The starting design is an 89-residue helical minibinder, set against a plasmid maintenance system killer protein from Actinomycetes, or possibly one domain of it.

Target sequence: MIQSFGARETEELFVRGYARRWHPQLCVAATRKLSILDAASSMQDLAAIQSLRLEKLAGKREGTWSIRVNKQWRIVFQWGIDGPEGVELSDYHA

Starting binder sequence: QLSEEQILEALRRNVKLFPLILDDEESDKELVRFAADVTVKYMKGVQELGYDISDYIKEIEEAAEKLDREELKNLVYEILKEHKEVLEQ

Structure prediction before any mutation:
Amino acid sequence: MIQSFGARETEELFVRGYARRWHPQLCVAATRKLSILDAASSMQDLAAIQSLRLEKLAGKREGTWSIRVNKQWRIVFQWGIDGPEGVELSDYHA
Amino acid sequence: QLSEEQILEALRRNVKLFPLILDDEESDKELVRFAADVTVKYMKGVQELGYDISDYIKEIEEAAEKLDREELKNLVYEILKEHKEVLEQ
């Protein structure tokens, strides 16, 4: 299960299924992917789902991963001891 | 360790999510099987807590093996219909 969020707006989106920051279509798609992430028991679960496009991010935070929401958006996170941590909806090209 | 409320909320989320996955043309076979496995997991969890929830587990498992999206959708809607009091919170 998701243990923490990297942004308050992402937490609002997961809990409520919508947030004013994002268009309704993005809220629906992202909430779907957040629910999949919440349900995963391991990185192997995520890696087995080709359509998630699980990807290790280059850069500043060791162990940061992403799954695809659509061509413009992804969910970034770390896999902690008890599950996904620092979960955040992020612009793919940011 | 998940609480009773967390298990119930997880089942509610997953039974509402599953039809949306099934209707999405971009959902691959691995995602459909994952969603079925998670739904079964939380159905078993709710039954172990003593809730009277329908026993569609074997039917979901069989339909998921066949990737029978229509049967899976029918099963999930039957579960939602029969157990509104538990699943509609």
């Amino acid at each position: 299960m998701i243990q923490s969020f990297g942004a308050r707006e992402t937490e609002e989106l997961f809990v409520r299924g919508y947030a004013r920051r994002w268009h309704p279509q993005l809220c629906v798609a992202a909430t779907r992917k957040l629910s999949i992430l919440d349900a995963a028991s391991s990185m192997q679960d995520l890696a087995a789902i080709q359509s998630l496009r699980l990807e290790k991010l280059a850069g500043k935070r060791e162990g940061t991963w992403s799954i695809r929401v659509n061509k413009q958006w992804r969910i970034v996170f770390q896999w902690g001891i008890d599950g996904p941590e620092g979960v955040e909806l992020s612009d793919y090209h940011a | 360790q998940l609480s009773e409320e967390q298990i119930l909320e997880a089942l509610r989320r997953n039974v509402k999510l599953f039809p949306l996955i099934l209707d999405d043309e971009e959902s691959d076979k691995e995602l459909v099987r994952f969603a079925a496995d998670v739904t079964v997991k939380y159905m078993k969890g709710v039954q172990e807590l003593g809730y009277d929830i329908s026993d569609y587990i074997k039917e979901i498992e069989e339909a998921a093996e066949k990737l029978d999206r229509e049967e899976l959708k029918n099963l999930v809607y039957e579960i939602l219909k029969e157990h509104k009091e538990v699943l509609e919170q």

All structures and binding changes described here are predictions of a computational model, not experimental observations.

The binder engages the target through its first two helices and nearby loops. On helix 1, R13 lies against target F14 and forms a salt bridge with target D38, while L17 rests on target R32 and S35. In the following loop, D24 pairs with target R32, and D28 hydrogen-bonds to target S51. Helix 2 lays L31, F34 and V38 across a largely nonpolar patch formed by target I36, A39, A40 and I49.

Every mutation is in the binder. Each candidate is made from, and compared with, the best design so far, called the template.

## Candidate 1: D28E

Loop residue D28 hydrogen-bonds to target S51, including its backbone. Given D28E, predicted binding rises, and this candidate becomes the template.

E28 keeps those bonds, reaches the backbone of target Q50 and packs against target I49. The extra methylene probably seats the carboxylate better, outweighing lost contacts from L17 and D24 to target R32 and from E30 to target A48.

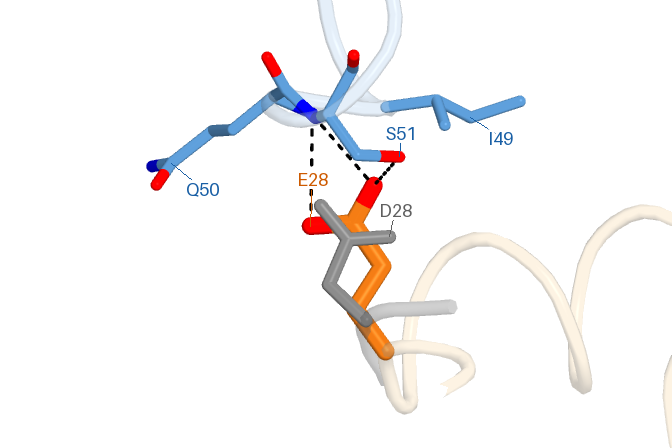
D28E beside target I49, Q50 and S51, with the old side chain gray, the new one orange and target residues blue. These views use one predicted model apiece and draw its polar contacts as dashes; the discussion ignores those that don't recur across predictions.

## Candidate 2: L2M and L31D

L2, near the binder's N-terminus, touches target M1, and L31 on helix 2 covers target I36 and I49. With L2M and L31D, predicted binding deteriorates sharply versus the template.

The binder shifts pose. M2 finds no steady partner, while D31 leaves target I36 and hydrogen-bonds to target Q50 and S51. A charge on the nonpolar patch is a plausible cause, though the mutations are not tested separately.

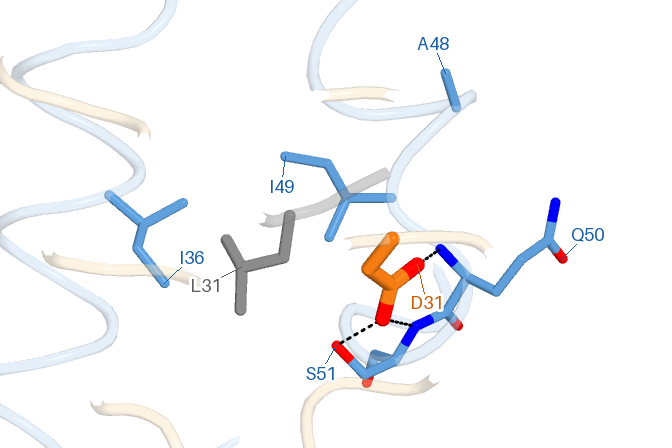
L31D with target I36, A48, I49, Q50 and S51.

## Candidate 3: E28Q

E28 lies against target I49 and hydrogen-bonds to target Q50 and S51. E28Q, compared with the template, is predicted to reduce affinity.

Q28 only grazes those last two residues. Glutamine has the same reach as glutamate, so the charged carboxylate, a stronger hydrogen-bond acceptor, appears to matter.

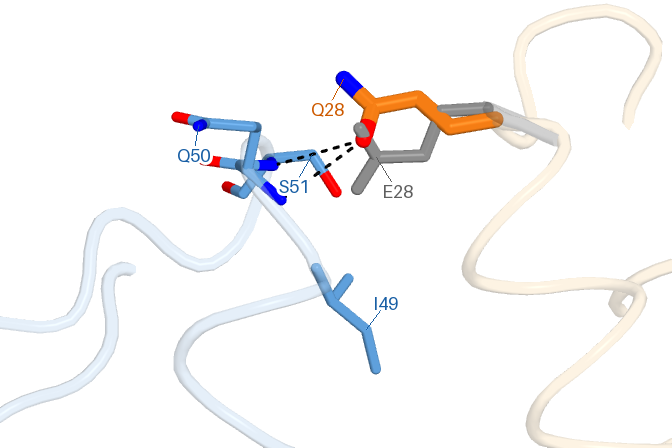
E28Q with target I49, Q50 and S51.

## Candidate 4: E28L

Leucine now replaces the glutamate that bonds to target Q50 and S51. When E28L is introduced, the modelled complex is much weaker.

No reliable binding arrangement emerges. Leucine could in principle pack against target I49, but its side chain cannot hydrogen-bond, which likely costs the loop its anchor.

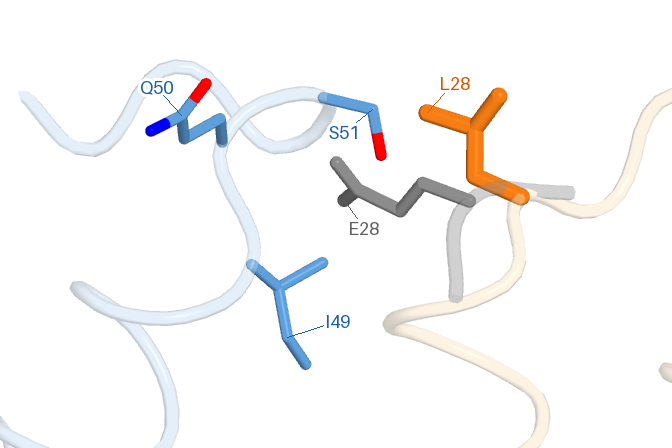
E28L with target I49, Q50 and S51.

## Candidate 5: Y77L

Y77, on helix 4, makes no lasting contact with the target. Set against the template, the Y77L variant is essentially indistinguishable in predicted binding, and the template stays.

L77 also remains clear of the target, which probably explains the tolerance. E30 regains its contact with target A48, to no evident benefit.

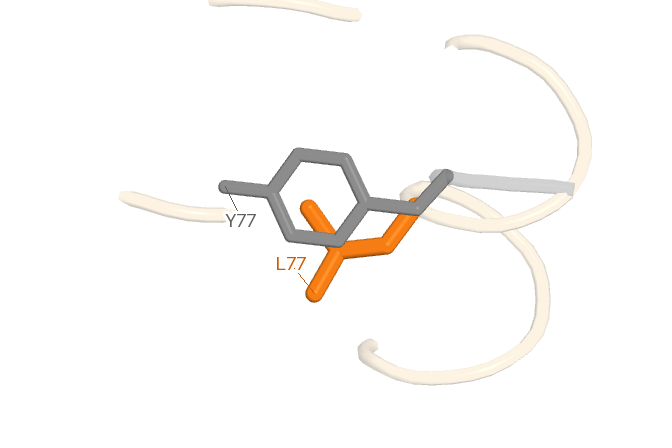
Y77L, with no target residue near enough to be drawn.

## Candidate 6: L2F and E28H

L2 rests on target M1, and E28 grips target Q50 and S51. Under L2F and E28H, predicted binding is far worse.

The model cannot place the binder with confidence. Losing the carboxylate fits the earlier results at position 28, although F2 may contribute.

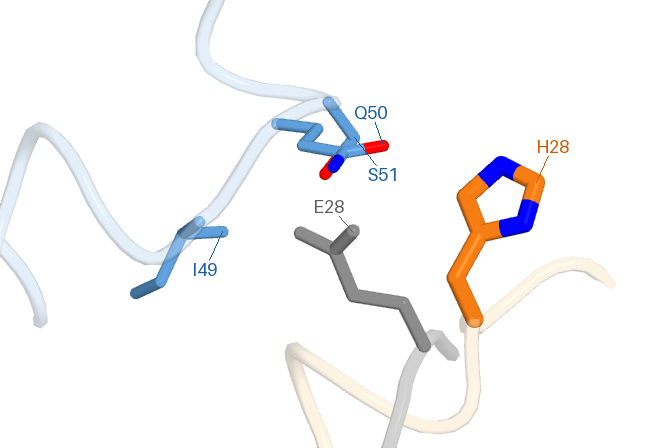
E28H with target I49, Q50 and S51.

## Candidate 7: L20D

L20, on helix 1, just brushes target R32. Given L20D, computed binding rises, and the template now carries both D28E and L20D.

D20 itself still makes only slight contact, but binder D24 recovers its salt bridge with target R32. Added negative charge beside this arginine probably suits the site better than a hydrocarbon side chain.

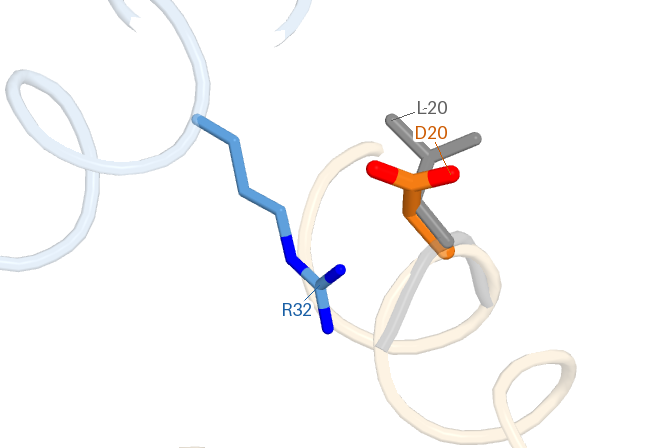
L20D with target R32.

## Candidate 8: R13Y and K41Y

In this template, R13 packs against target F14 and S35, while K41 on helix 2 hydrogen-bonds to target S41. With R13Y and K41Y, predicted binding falls far below the template's.

No dependable pose is found. Bulky rings may fit poorly where long, flexible, positive side chains sat, but the damage cannot be assigned to either one.

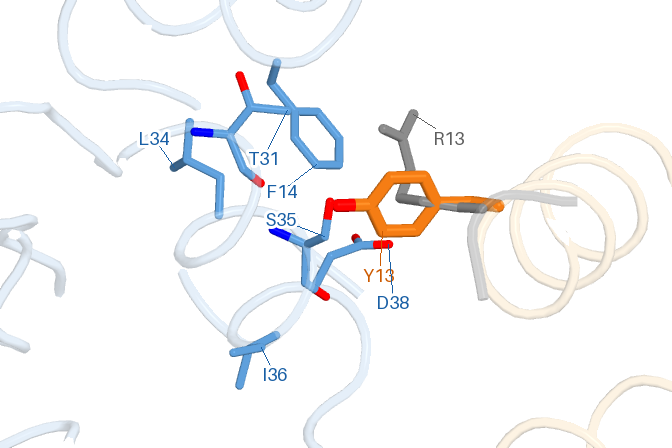
R13Y, laid onto the earlier design's pose, with target F14, T31, L34, S35, I36 and D38.

## Candidate 9: L17A and K29E

L17 now sits on target S35 and I36, whereas K29 on helix 2 has no regular partner on the target. L17A with K29E, compared with the template, is predicted to reduce affinity greatly.

Neither new residue holds a contact, and E28 stops packing against target Q50. Alanine is probably too short to fill the leucine's place, though the charge reversal could also play a part.

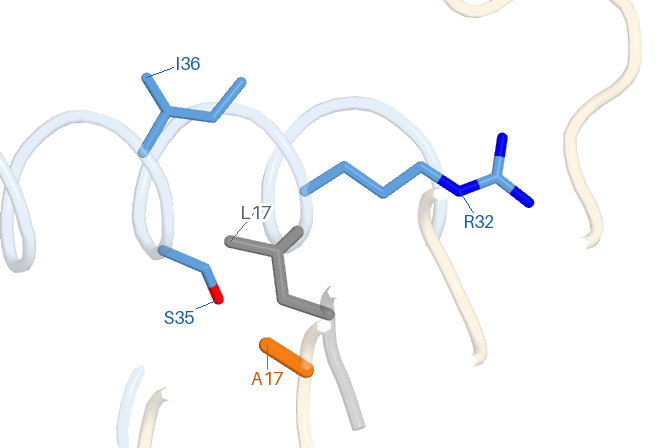
L17A with target R32, S35 and I36.

## Candidate 10: K41R

K41 hydrogen-bonds to target S41. When K41R is introduced, the predicted complex is weaker.

R41 keeps that interaction and adds a hydrogen bond to the backbone of target A39. The contacts do not explain the loss, a reminder that an added bond need not be a net gain.

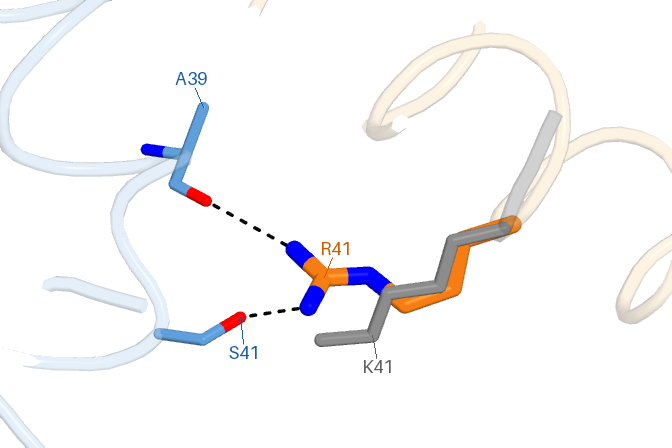
K41R with target A39 and S41.

## Candidate 11: E30K

E30, on helix 2, skims target A48 and I49. The E30K variant is set against the template, and its predicted binding proves about equal, so the template is kept.

K30 packs against target A48. Tolerance of a reversed charge suggests a peripheral position with no important electrostatic partner.

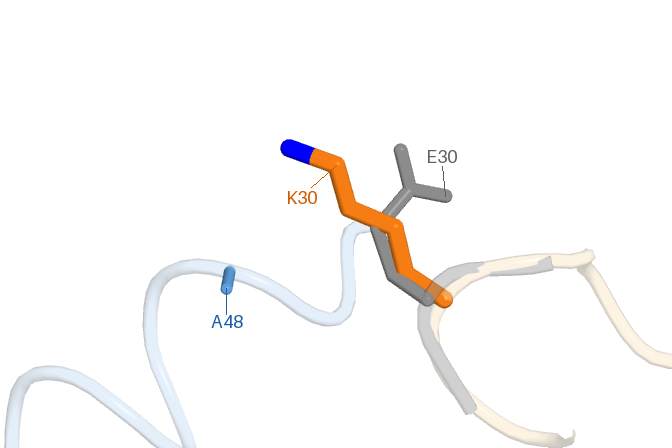
E30K with target A48.

## Candidate 12: F34Y and V38S

F34 spreads over target I36, A39, A40, D45 and I49, and V38, one turn along, covers target A39. Under F34Y and V38S, modelled binding is much worse.

Y34 hydrogen-bonds to the backbone of target I36 and A40, but S38 hardly reaches A39, and E28 loses its packing on target Q50. Both mutations add hydroxyls to a nonpolar contact, and the new bonds may not repay the cost of shedding water. Their individual effects are unresolved.

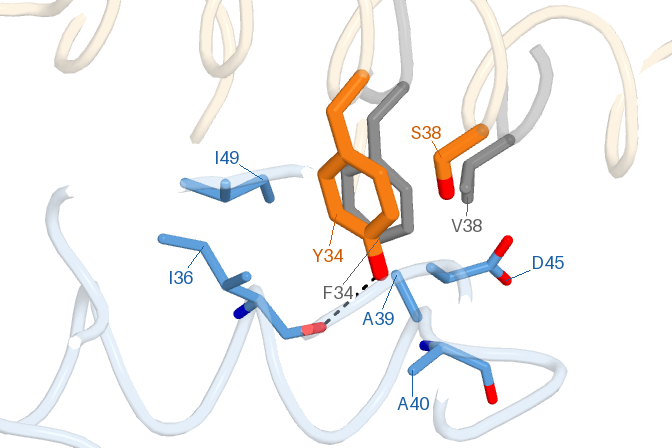
F34Y and V38S with target I36, A39, A40, D45 and I49.

## Candidate 13: D20I and E28R

D20 lies at the edge of target R32, while E28 engages target I49, Q50 and S51. Given D20I and E28R, predicted binding drops steeply.

The binder's placement becomes uncertain. Both acids introduced by earlier gains are gone, and arginine offers hydrogen-bond donors where acceptors seem to be preferred. Either mutation could be responsible.

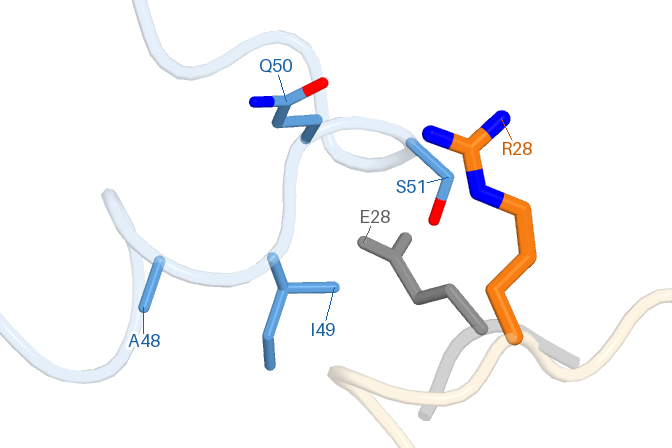
E28R with target A48, I49, Q50 and S51.

## Candidate 14: R13L

R13 runs alongside target F14 and S35. With R13L, computed binding deteriorates severely versus the template.

L13 makes no steady contact, and L17 slips off target I36. Arginine's length probably matters for reaching F14, and its charge may complement nearby target D38.

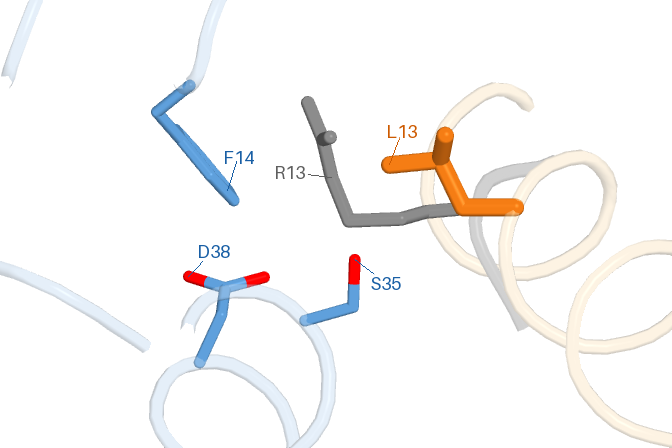
R13L with target F14, S35 and D38.

## Candidate 15: L17Q

L17 packs against target S35 and I36. L17Q, compared with the template, is predicted to lower affinity.

Q17 loses I36 and only brushes target T31, R32 and S35, and a renewed contact between E30 and target A48 does not compensate. Together with the L17A candidate, this suggests a need for nonpolar bulk here.

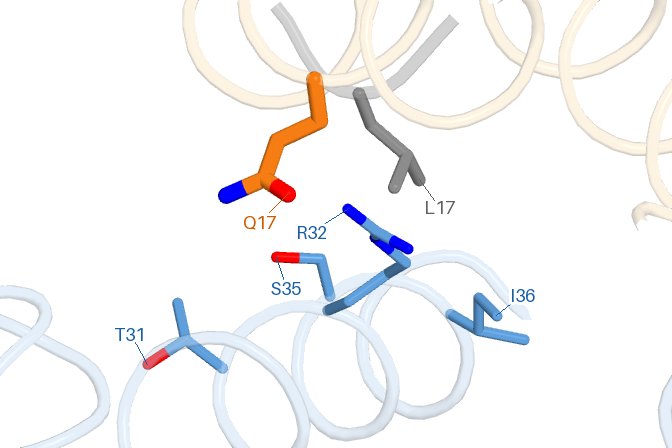
L17Q with target T31, R32, S35 and I36.

## Candidate 16: A10Q and I79M

A10, on helix 1, scarcely reaches target M1, and I79 on helix 4 has no lasting target contact. When A10Q and I79M are introduced, the predicted complex is tighter, and both pass into the template.

Q10 packs against target M1 and hydrogen-bonds to target D38, while M79 stays off the interface. The longer, polar side chain at position 10 offers a plausible explanation, but no candidate isolates it.

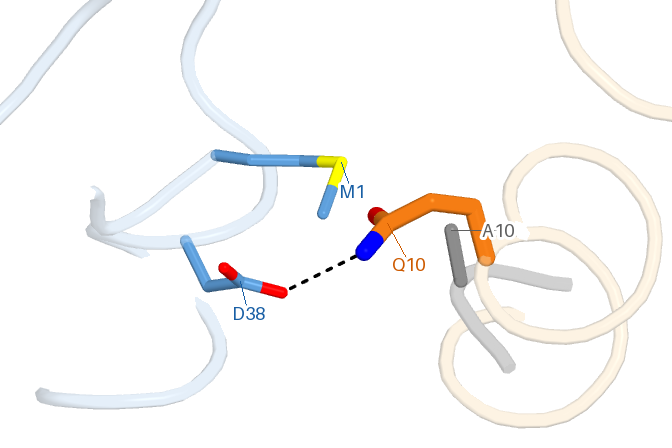
A10Q with target M1 and D38.

## The resulting design

The best design carries A10Q, L20D, D28E and I79M, and is predicted to bind far better than the start.

Final binder sequence: QLSEEQILEQLRRNVKLFPDILDDEESEKELVRFAADVTVKYMKGVQELGYDISDYIKEIEEAAEKLDREELKNLVYEMLKEHKEVLEQ

In its confidently modelled interface, both D20 and D24 form salt bridges with target R32.

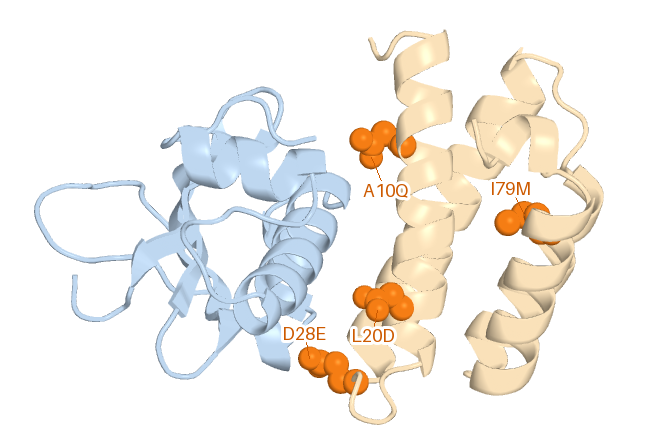
The whole final complex, with the target pale blue, the binder pale orange and side chains that differ from the start as orange spheres.

## What the target wants

The predictions favor a nonpolar center bordered by specific polar contacts. Binder L17, L31, F34 and V38 cover the patch around target I36, A39 and I49, and are best kept hydrophobic, although only position 17 is tested alone.

Around this center, the predictions favor glutamate at binder position 28 for target Q50 and S51, acids at 20 and 24 for target R32, arginine at 13 against target F14, and lysine rather than arginine at 41 for target S41. Glutamine at 10, beside target M1 and D38, is favored in combination with M79. Positions 30 and 77 tolerate the substitutions tried.

The changes to avoid, on these predictions, are removing the carboxylate at 28, shortening R13, and making the central side chains smaller or more polar, even when that creates new hydrogen bonds.